# Minibinder variants against a Flavobacteriaceae lipocalin-like protein

The target was a lipocalin-like domain-containing protein from Flavobacteriaceae.

Target sequence: MKNTGVFFLLFSLILLSCNKQDPKEQIQFIEGYWEIDKVEVSPDSTITYSINDNIDYFEVKGNSGQRTKLRPQLDGSFKTTNSAEKIELKIEEDSLRIYYKTAFDNWKETVLKASPEELVIKSNQDKIYHYKHYTPKSIDTNEKE

Starting binder: IKVEVFPSEEELYRKVGMESPVEEYPFGDYIIWVKRTEENIRKGIIVQGPYDPLFFVMFAPRDTSLEKAKRLLAEALDVLLNPR

Backbone model:
């Protein structure tokens, strides 16, 4: 009986690279208009929107700004549906946080992904909100100033 | 479960093929209309409340208990009525 075994040095190095987006890169994409696409309420529960007349508008200068909720009108204008909320962008624990403040309340949310086309926010109630970029129709006109 | 939101009652009926609700359940300030479509899948939930009506469908497995279905519906309504 012959044993032909060969010693193998098993170097199974599987580097599972974590491709988490750099929160500093996320800041540049926050500014703009965002339409809700879906909400992950829990692992087993998702809300999808076929249409939503509720737009999030982030106005950001540096790391400060405001958030407004807008309802698009048929003529391409917006109707504001809330008072503007002050926001502060902070990087904490390797994540981008959005701090909101009103006269009576404050809270924070976490940006999970931000790109020109997509914004994903984890709310303070651990729901995950997926937004797609919204282009206002009045901006699509060829009018200047 | 999955919830799909529609802009009007007409659009909801067109998508799910419902002509009218067949069962009504009181739920807080809302009335829920349910149409059974399959033995193992509960479909066609239409909600009308004292505010602006919501038109949506909740798809849940038929073996989902009524208590669980009400809790999940309440969670969905909280999100729909309270945009972040």
């Amino acid at each position: 009986m012959k044993n032909t075994g060969v010693f193998f040095l098993l170097f199974s190095l599987i580097l599972l690279s974590c491709n988490k987006q750099d929160p500093k890169e996320q800041i540049q994409f926050i500014e703009g208009y965002w339409e809700i696409d879906k909400v992950e309420v829990s692992p087993d529960s998702t809300i999808t929107y076929s249409i939503n007349d509720n737009i999030d508008y982030f106005e950001v200068k540096g790391n400060s700004g405001q958030r407004t909720k807008l309802r698009p009108q048929l003529d391409g204008s917006f109707k504001t549906t809330n008072s503007a909320e002050k926001i502060e962008l902070k990087i904490e624990e390797d994540s981008l946080r959005i701090y909101y403040k009103t006269a009576f309340d404050n809270w924070k949310e976490t940006v999970l992904k931000a790109s020109p086309e997509e914004l994903v926010i984890k709310s303070n109630q651990d729901k995950i909100y997926h937004y797609k970029h919204y282009t206002p129709k009045s901006i699509d006109t060829n009018e200047k100033e | 479960i999955k919830v799909e939101v529609f802009p009007s009652e007409e659009e909801l009926y067109r998508k799910v093929g419902m002509e009218s609700p067949v069962e009504e359940y009181p739920f807080g300030d809302y009335i829920i209309w349910v149409k059974r479509t399959e033995e193992n899948i509960r479909k066609g939930i239409i909600v009308q409340g004292p505010y602006d009506p919501l038109f949506f469908v909740m798809f849940a497995p038929r073996d989902t208990s009524l208590e669980k279905a009400k809790r999940l519906l309440a969670e969905a309504l909280d999100v729909l009525l309270n945009p972040r």

All structures and effects on binding described here were computed rather than measured, and are at best reasonable guesses.

## Strand 1 and the loop at position 52

The first variant, I1E+E4H in the binder's strand 1, was predicted to be damaging. Binder I1 had made backbone hydrogen bonds with target D44 and T46, while E4 lay at the fringe of target T48 and S50. The variant could not be placed reliably on the target, so its contacts were unknown. A glutamate beside target D44 may have been repelled, but neither edit was tested alone.

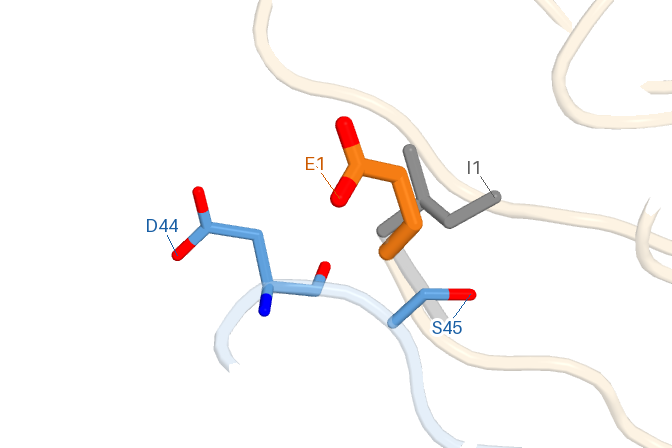
I1E near target D44 and S45, with the variant laid onto the earlier pose, the old side chain in gray, the new one in orange and target residues in blue. Only one of the repeated predictions is pictured each time, with dashes for its possible hydrogen bonds; a bond that most other predictions lack is treated as absent in the text.

With F6L+D52R, the modelled interface improved. Binder D52, in a loop, had no consistent partner, whereas R52 formed a salt bridge with target D53. Position 6 in strand 1 only grazed the target before and after. Elsewhere, binder K68 gained a salt bridge with target D44, and binder V79 lost its packing against target I47 and K127. Replacing an acid with a base opposite an aspartate seemed the likelier source of the gain. Both edits were carried forward.

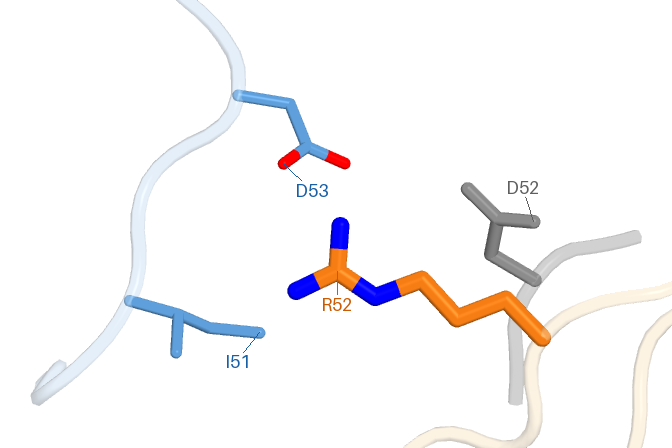
D52R with target I51 and D53, the old binder laid onto the new pose.

V3F+A76L was inferior by the score to the best design so far. Binder positions 3, in strand 1, and 76, in helix 2, rested against target I47 before and after the change. However, the backbone hydrogen bond from position 76 to target Y49 disappeared, as did binder K68's salt bridge. Enlarging two side chains around the same isoleucine may have crowded it.

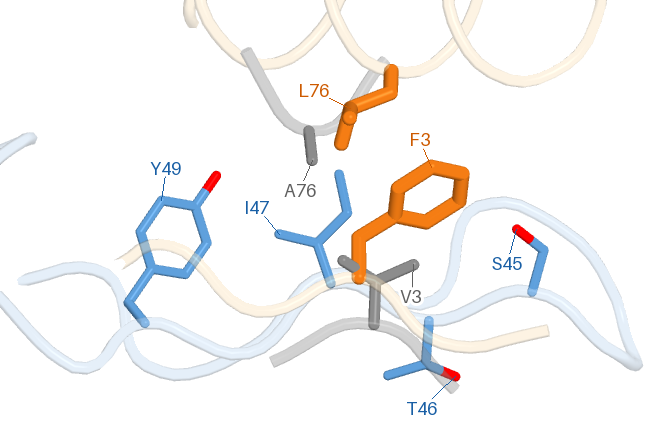
V3F+A76L with target S45, T46, I47 and Y49.

I1V+K2L, at the start of strand 1, was predicted to be tolerated, with no clear gain or loss. Binder V1 kept the backbone pairing with target D44 and T46 and added packing against S45. Binder L2 lay against target T46, which the lysine had only brushed. The added contacts brought no evident benefit, and the variant was set aside.

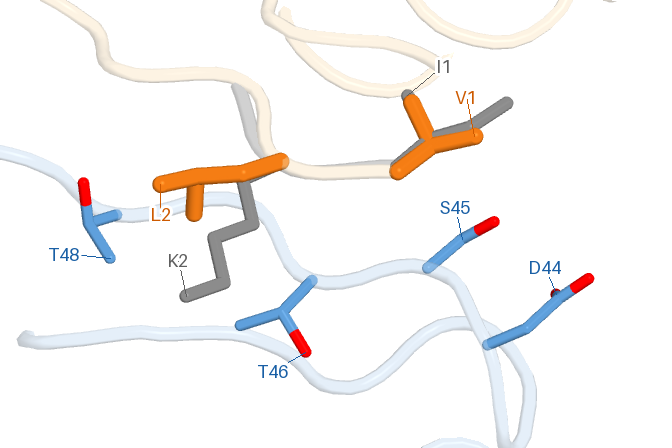
I1V+K2L with target D44, S45, T46 and T48.

## Helix 2, the C-terminus and the paired strand

The predicted effect of A76I+L80W, both in helix 2, was strongly negative. Binder I76 still met target I47, and W80 lay against target Y49 and D53, but the backbone hydrogen bonds from these positions to target Y49 and N54 were gone. Binder V3 also lost its packing against target I47. The extra bulk probably disturbed the way helix and strand shared this surface.

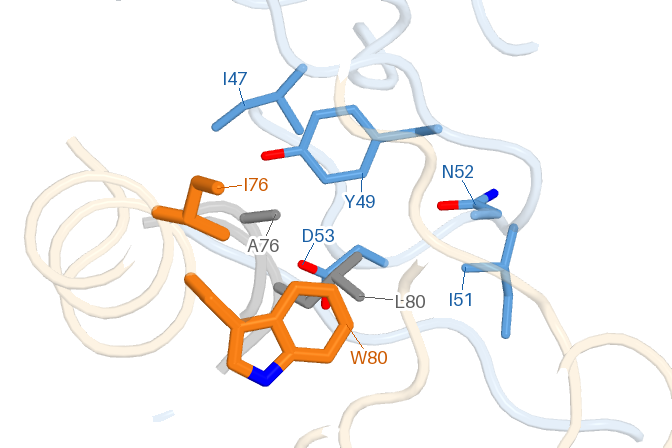
A76I+L80W with target I47, Y49, I51, N52 and D53.

With E4T+R84Y, the modelled interface deteriorated sharply. Binder position 4 remained peripheral, but the C-terminal R84 had been extensively engaged. It had formed salt bridges with target D56 and E109, backbone hydrogen bonds to R67 and K69 and a hydrogen bond to Y131, while packing among E109, I121, Y129 and Y131. The tyrosine instead lay against target R67, K69 and E85, hydrogen bonding to the last. A neutral ring cannot replace arginine's charge between acidic side chains, which probably explained much of the loss.

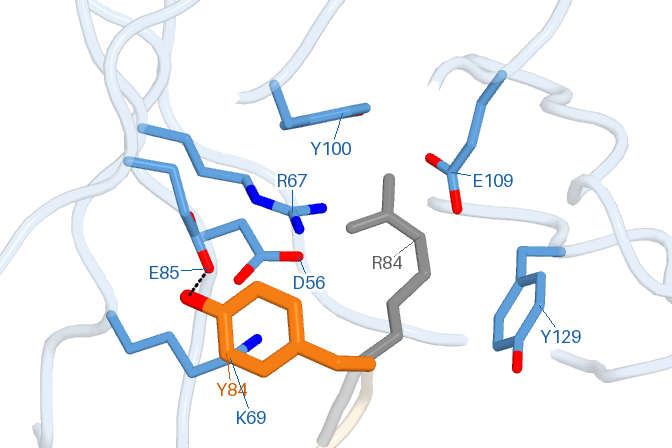
R84Y with target D56, R67, K69, E85, Y100, E109 and Y129.

I1V+L80I was predicted to be advantageous. Binder V1 preserved the backbone pairing with target D44 and T46. In helix 2, L80 had touched target Y49 and made a backbone hydrogen bond to N54, whereas I80 settled against target I47. Binder V79 also gained packing against target V41. Since I1V had been part of a neutral pair earlier, the fit of the branched isoleucine at position 80 was a plausible cause, though it was not isolated. Both edits joined the best design so far.

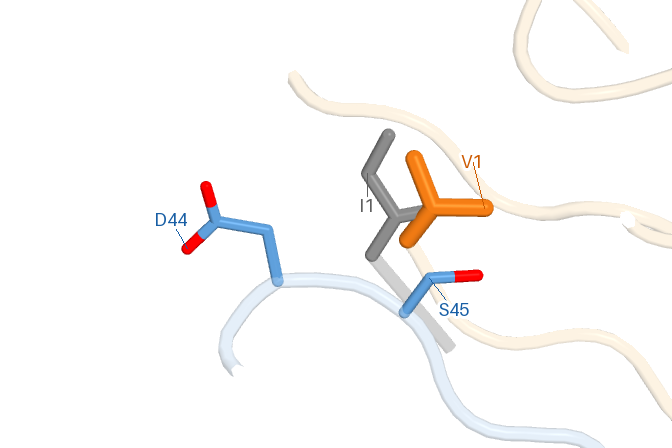
I1V with target D44 and S45.

For R52E+A76Y, the predicted effect was negative. Reversing the charge at binder loop position 52 replaced the salt bridge to target D53 with a close approach between acids, although it also removed arginine's proximity to the like-charged target R71. In helix 2, Y76 reached target V41, S45 and I47 and hydrogen bonded to S45, while binder V79 lost target V39 and V41. Charge repulsion, crowding by the ring or both could have outweighed the new contacts.

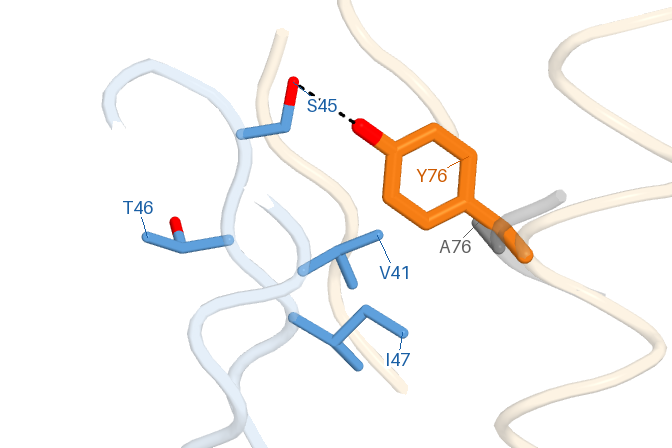
A76Y with target V41, S45, T46 and I47.

K2Q+E4S, in strand 1, was inferior by the score. Binder position 2 stayed in marginal contact with target T46. Binder E4 had hydrogen bonded to target S50 in the best design so far, and the shorter serine bonded to target T48 instead. With only small gains and losses elsewhere, the contacts offered no clear explanation.

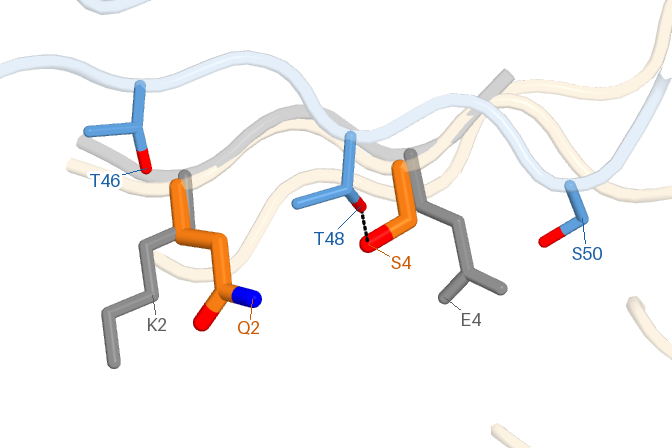
K2Q+E4S with target T46, T48 and S50.

V3A+I80P was predicted to be severely damaging. Binder A3 kept its backbone pairing with target T46 and T48 but no longer reached I47. Binder P80 touched target Y49 in place of I47, and binder V79 lost both I47 and V41 of the target. Target I47 was thus stripped of much of its hydrophobic cover. Proline, which lacks a backbone amide hydrogen, may also have distorted helix 2.

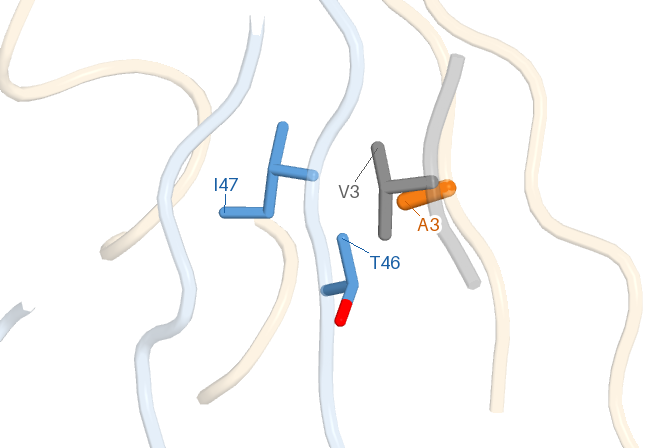
V3A with target T46 and I47.

## The binder's sheet and its edge against the target

K43V+F56V was far superior by the score and became the best design so far. These binder positions, in strands 4 and 5, made no lasting contact with the target before or after the edits. New packing appeared elsewhere, between binder V1 and target S45, binder Y51 and target D53, and binder R52 and target I51. Valine suits β-strands, so the edits may have steadied the sheet or repositioned the adjoining loop. Direct contacts could not explain the gain, and neither edit could be credited alone.

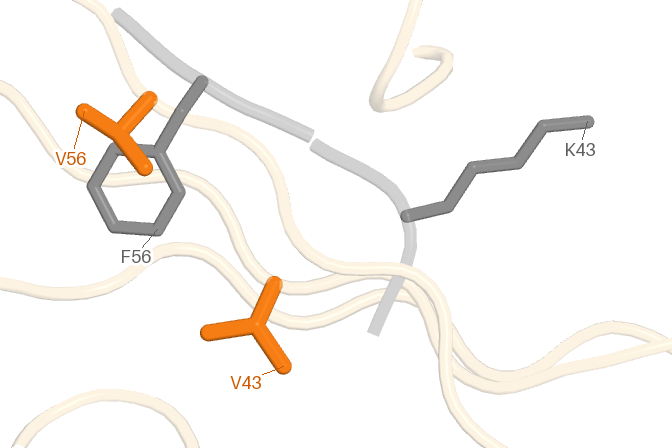
K43V+F56V, with the old binder laid onto the new pose and no target residue near enough to draw.

The predicted effect of V5N+L6M, in strand 1, was strongly negative. Binder V5 had paired through its backbone with target T48 and S50 and leaned on Y49, while L6 had skimmed target I51. Neither replacement held a contact. The binder shifted, its V1 lost the pairing with target D44 and T46, and its F55 paired with target S50. Asparagine is polar and a poorer strand former than valine, so it may have undermined the original alignment.

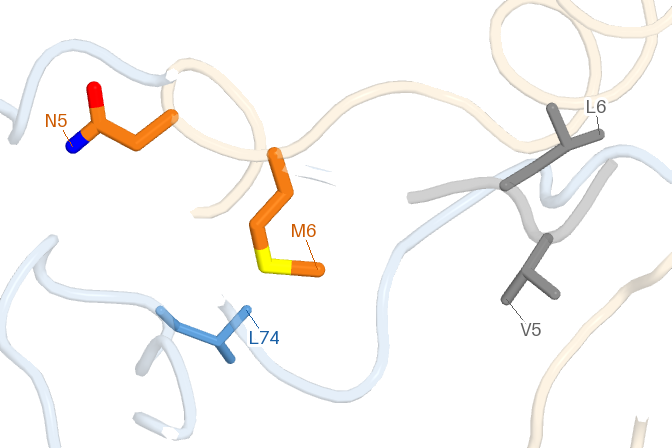
V5N+L6M with target L74, the old binder laid onto the new pose.

V1L+K2N left the modelled interface about as good as before and was not kept. Binder L1 reproduced valine's backbone bonds to target D44 and T46 and its packing against S45, while N2 hardly touched target T46. The tip of the strand appeared to accept several aliphatic side chains.

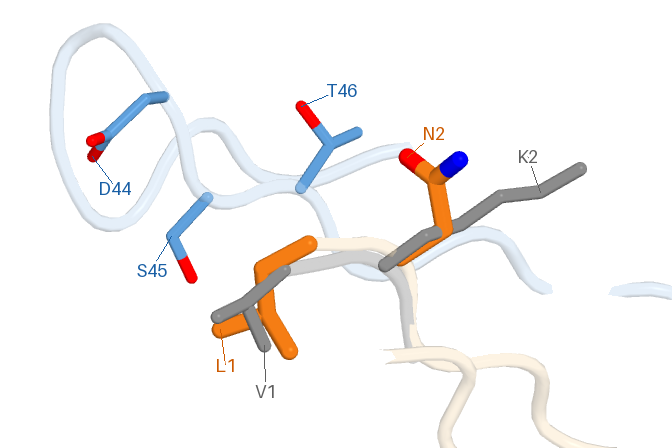
V1L+K2N with target D44, S45 and T46.

V5R+R84L was predicted to be highly damaging. It replaced the binder's strand valine beside target Y49 with a long, charged residue, and removed the terminal arginine that had bridged to target D56 and E109. No dependable pose emerged, so new contacts could not be assessed. Either edit might have sufficed, since each position had already figured in a large predicted loss.

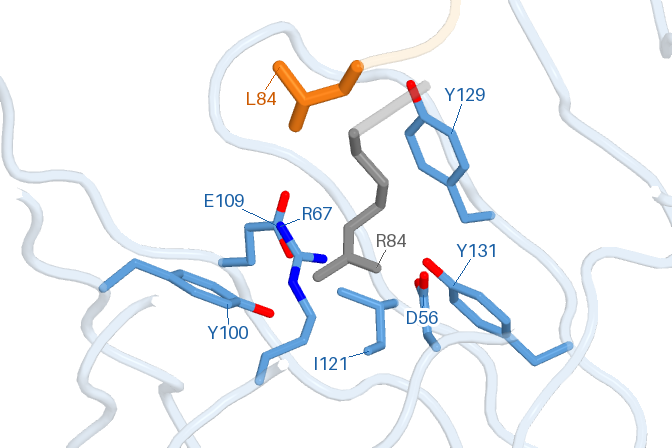
R84L with target D56, R67, Y100, E109, I121, Y129 and Y131.

With V1S+E75F, the modelled interface deteriorated greatly. The pose moved, and binder S1 retained none of valine's contacts with target D44, S45 and T46. In helix 2, F75 touched target V41, as the glutamate had, and also K127. A small polar residue may have let the strand's tip fray, or the new ring may have pushed the binder out of place.

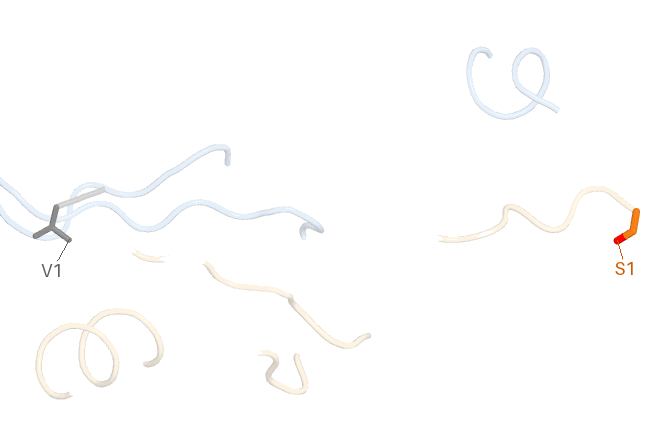
V1S, with the old binder laid onto the new pose and no target residues drawn.

V5P+P7V was far inferior by the score. Binder position 5 lost its backbone pairing and its contact with target Y49, and loop position 7 no longer rested on target S50. The binder moved, also breaking the pairing at its V1. Proline cannot donate a backbone hydrogen bond, which made V5P the likelier cause in a strand attached by such bonds.

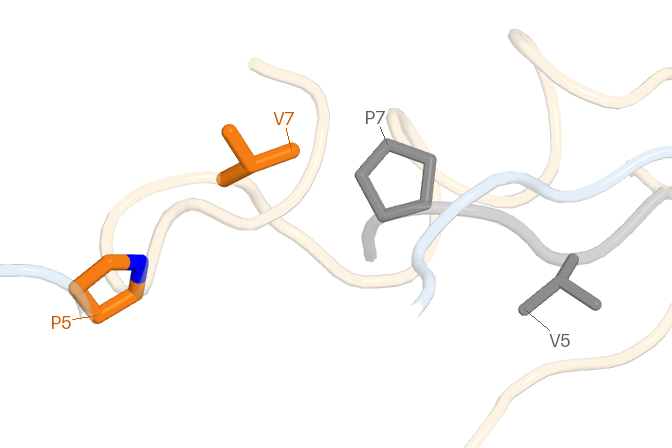
V5P+P7V, with the old binder laid onto the new pose and no target residues drawn.

## Around target I47 and D53, and the periphery

R52Y+V79M was predicted to be damaging. In the binder's loop, Y52 offered target D53 a hydrogen bond in place of a salt bridge and gave up the packing against target I51. In helix 2, M79 kept target I47 and K127 but exchanged V39 for V41, while binder E75 and A76 lost their contacts with target V41 and I47, respectively. The missing charge and the longer methionine could each have contributed.

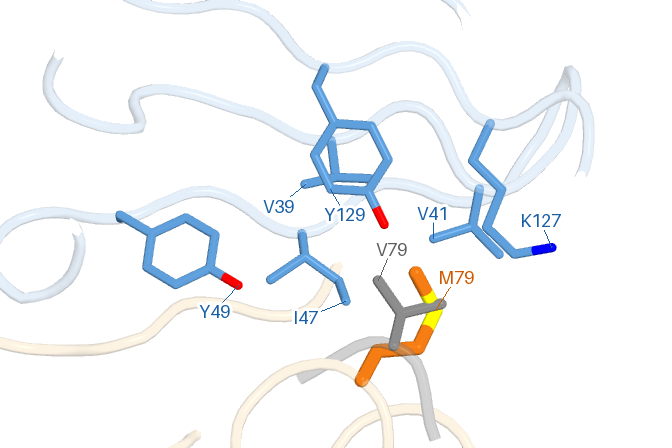
V79M with target V39, V41, I47, Y49, K127 and Y129.

For L54F+A76G, the predicted effect was roughly neutral, and the edits were not adopted. Binder position 54, in strand 5, only brushed target D53 with either side chain. In helix 2, glycine gave up most of alanine's contact with target I47. Alongside the earlier leucine, isoleucine and tyrosine variants, this suggested that smallness mattered more at position 76 than packing did.

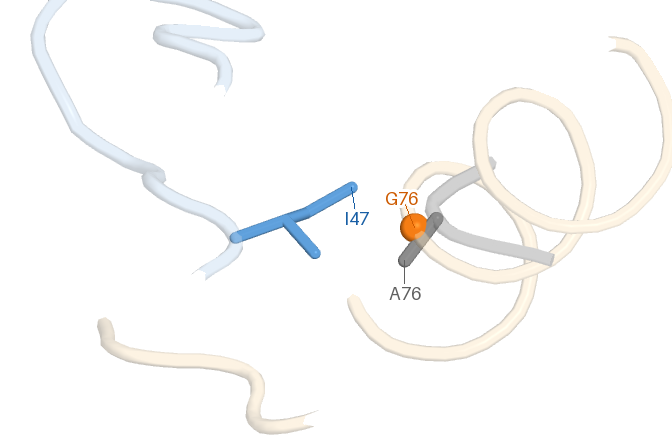
A76G with target I47.

K2R+F59Y was predicted to be tolerated but offered no advantage, so it was not carried forward. Binder R2 made the same glancing contact with target T46 as lysine, and position 59, in strand 5, had no regular target partner with either ring. Binder V3 regained a backbone hydrogen bond to target T48 without evident benefit. Both edits were conservative and lay outside the main contacts, which fitted the outcome.

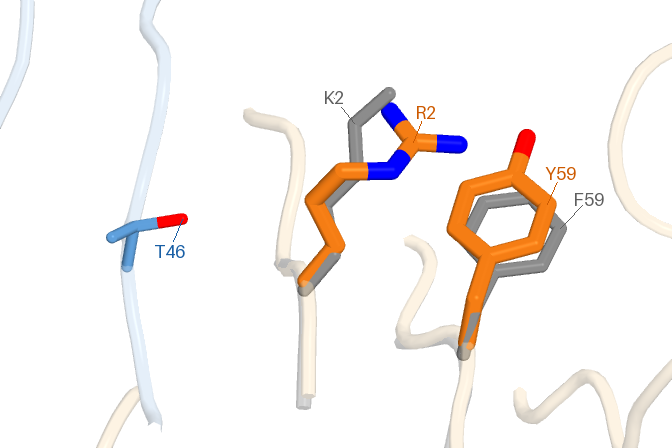
K2R+F59Y with target T46.

## The whole interface

The best design overall carried I1V+F6L+K43V+D52R+F56V+L80I. It was far superior to the start by the score, and its interface was predicted with confidence.

Final binder: VKVEVLPSEEELYRKVGMESPVEEYPFGDYIIWVKRTEENIRVGIIVQGPYRPLFVVMFAPRDTSLEKAKRLLAEALDVILNPR

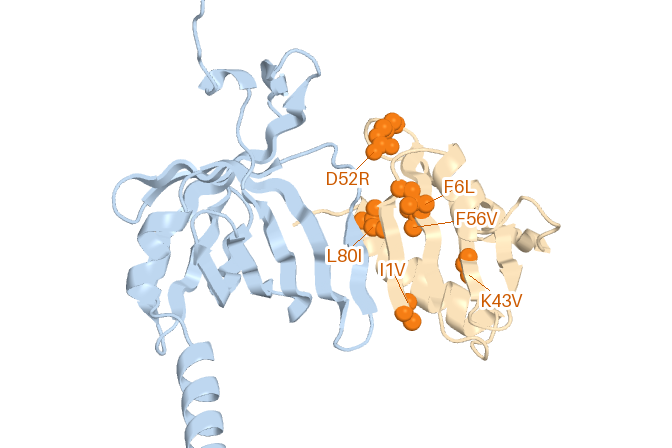
The final complex, with the target in pale blue, the binder in pale orange and side chains that differ from the start as orange spheres.

The predictions favored a binder strand paired through positions 1, 3 and 5 with the backbone of target D44, T46, T48 and S50. Because edits always came in pairs, the preferences at single positions remained inferences. Binder position 1 accepted valine, isoleucine or leucine, and valine did best at positions 3 and 5, beside target I47 and Y49. Position 2 was fairly permissive, whereas every variant that replaced E4 fared worse, for reasons that were not isolated.

In helix 2, the predictions favored a small residue at binder position 76 and branched aliphatic ones, V79 and I80, over target I47. They also favored arginine at binder position 52, opposite target D53, and at position 84, where it met target D56 and E109 among Y100, Y129 and Y131. Away from the contacts, the valine pair at binder positions 43 and 56 brought the largest predicted gain.

The changes to avoid, by these predictions, were polar or charged residues at binder positions 1 and 5, proline in the paired strand or helix 2, added bulk or lost hydrophobic cover at position 3, large side chains at 76 and 80, and the loss of either R52 or R84.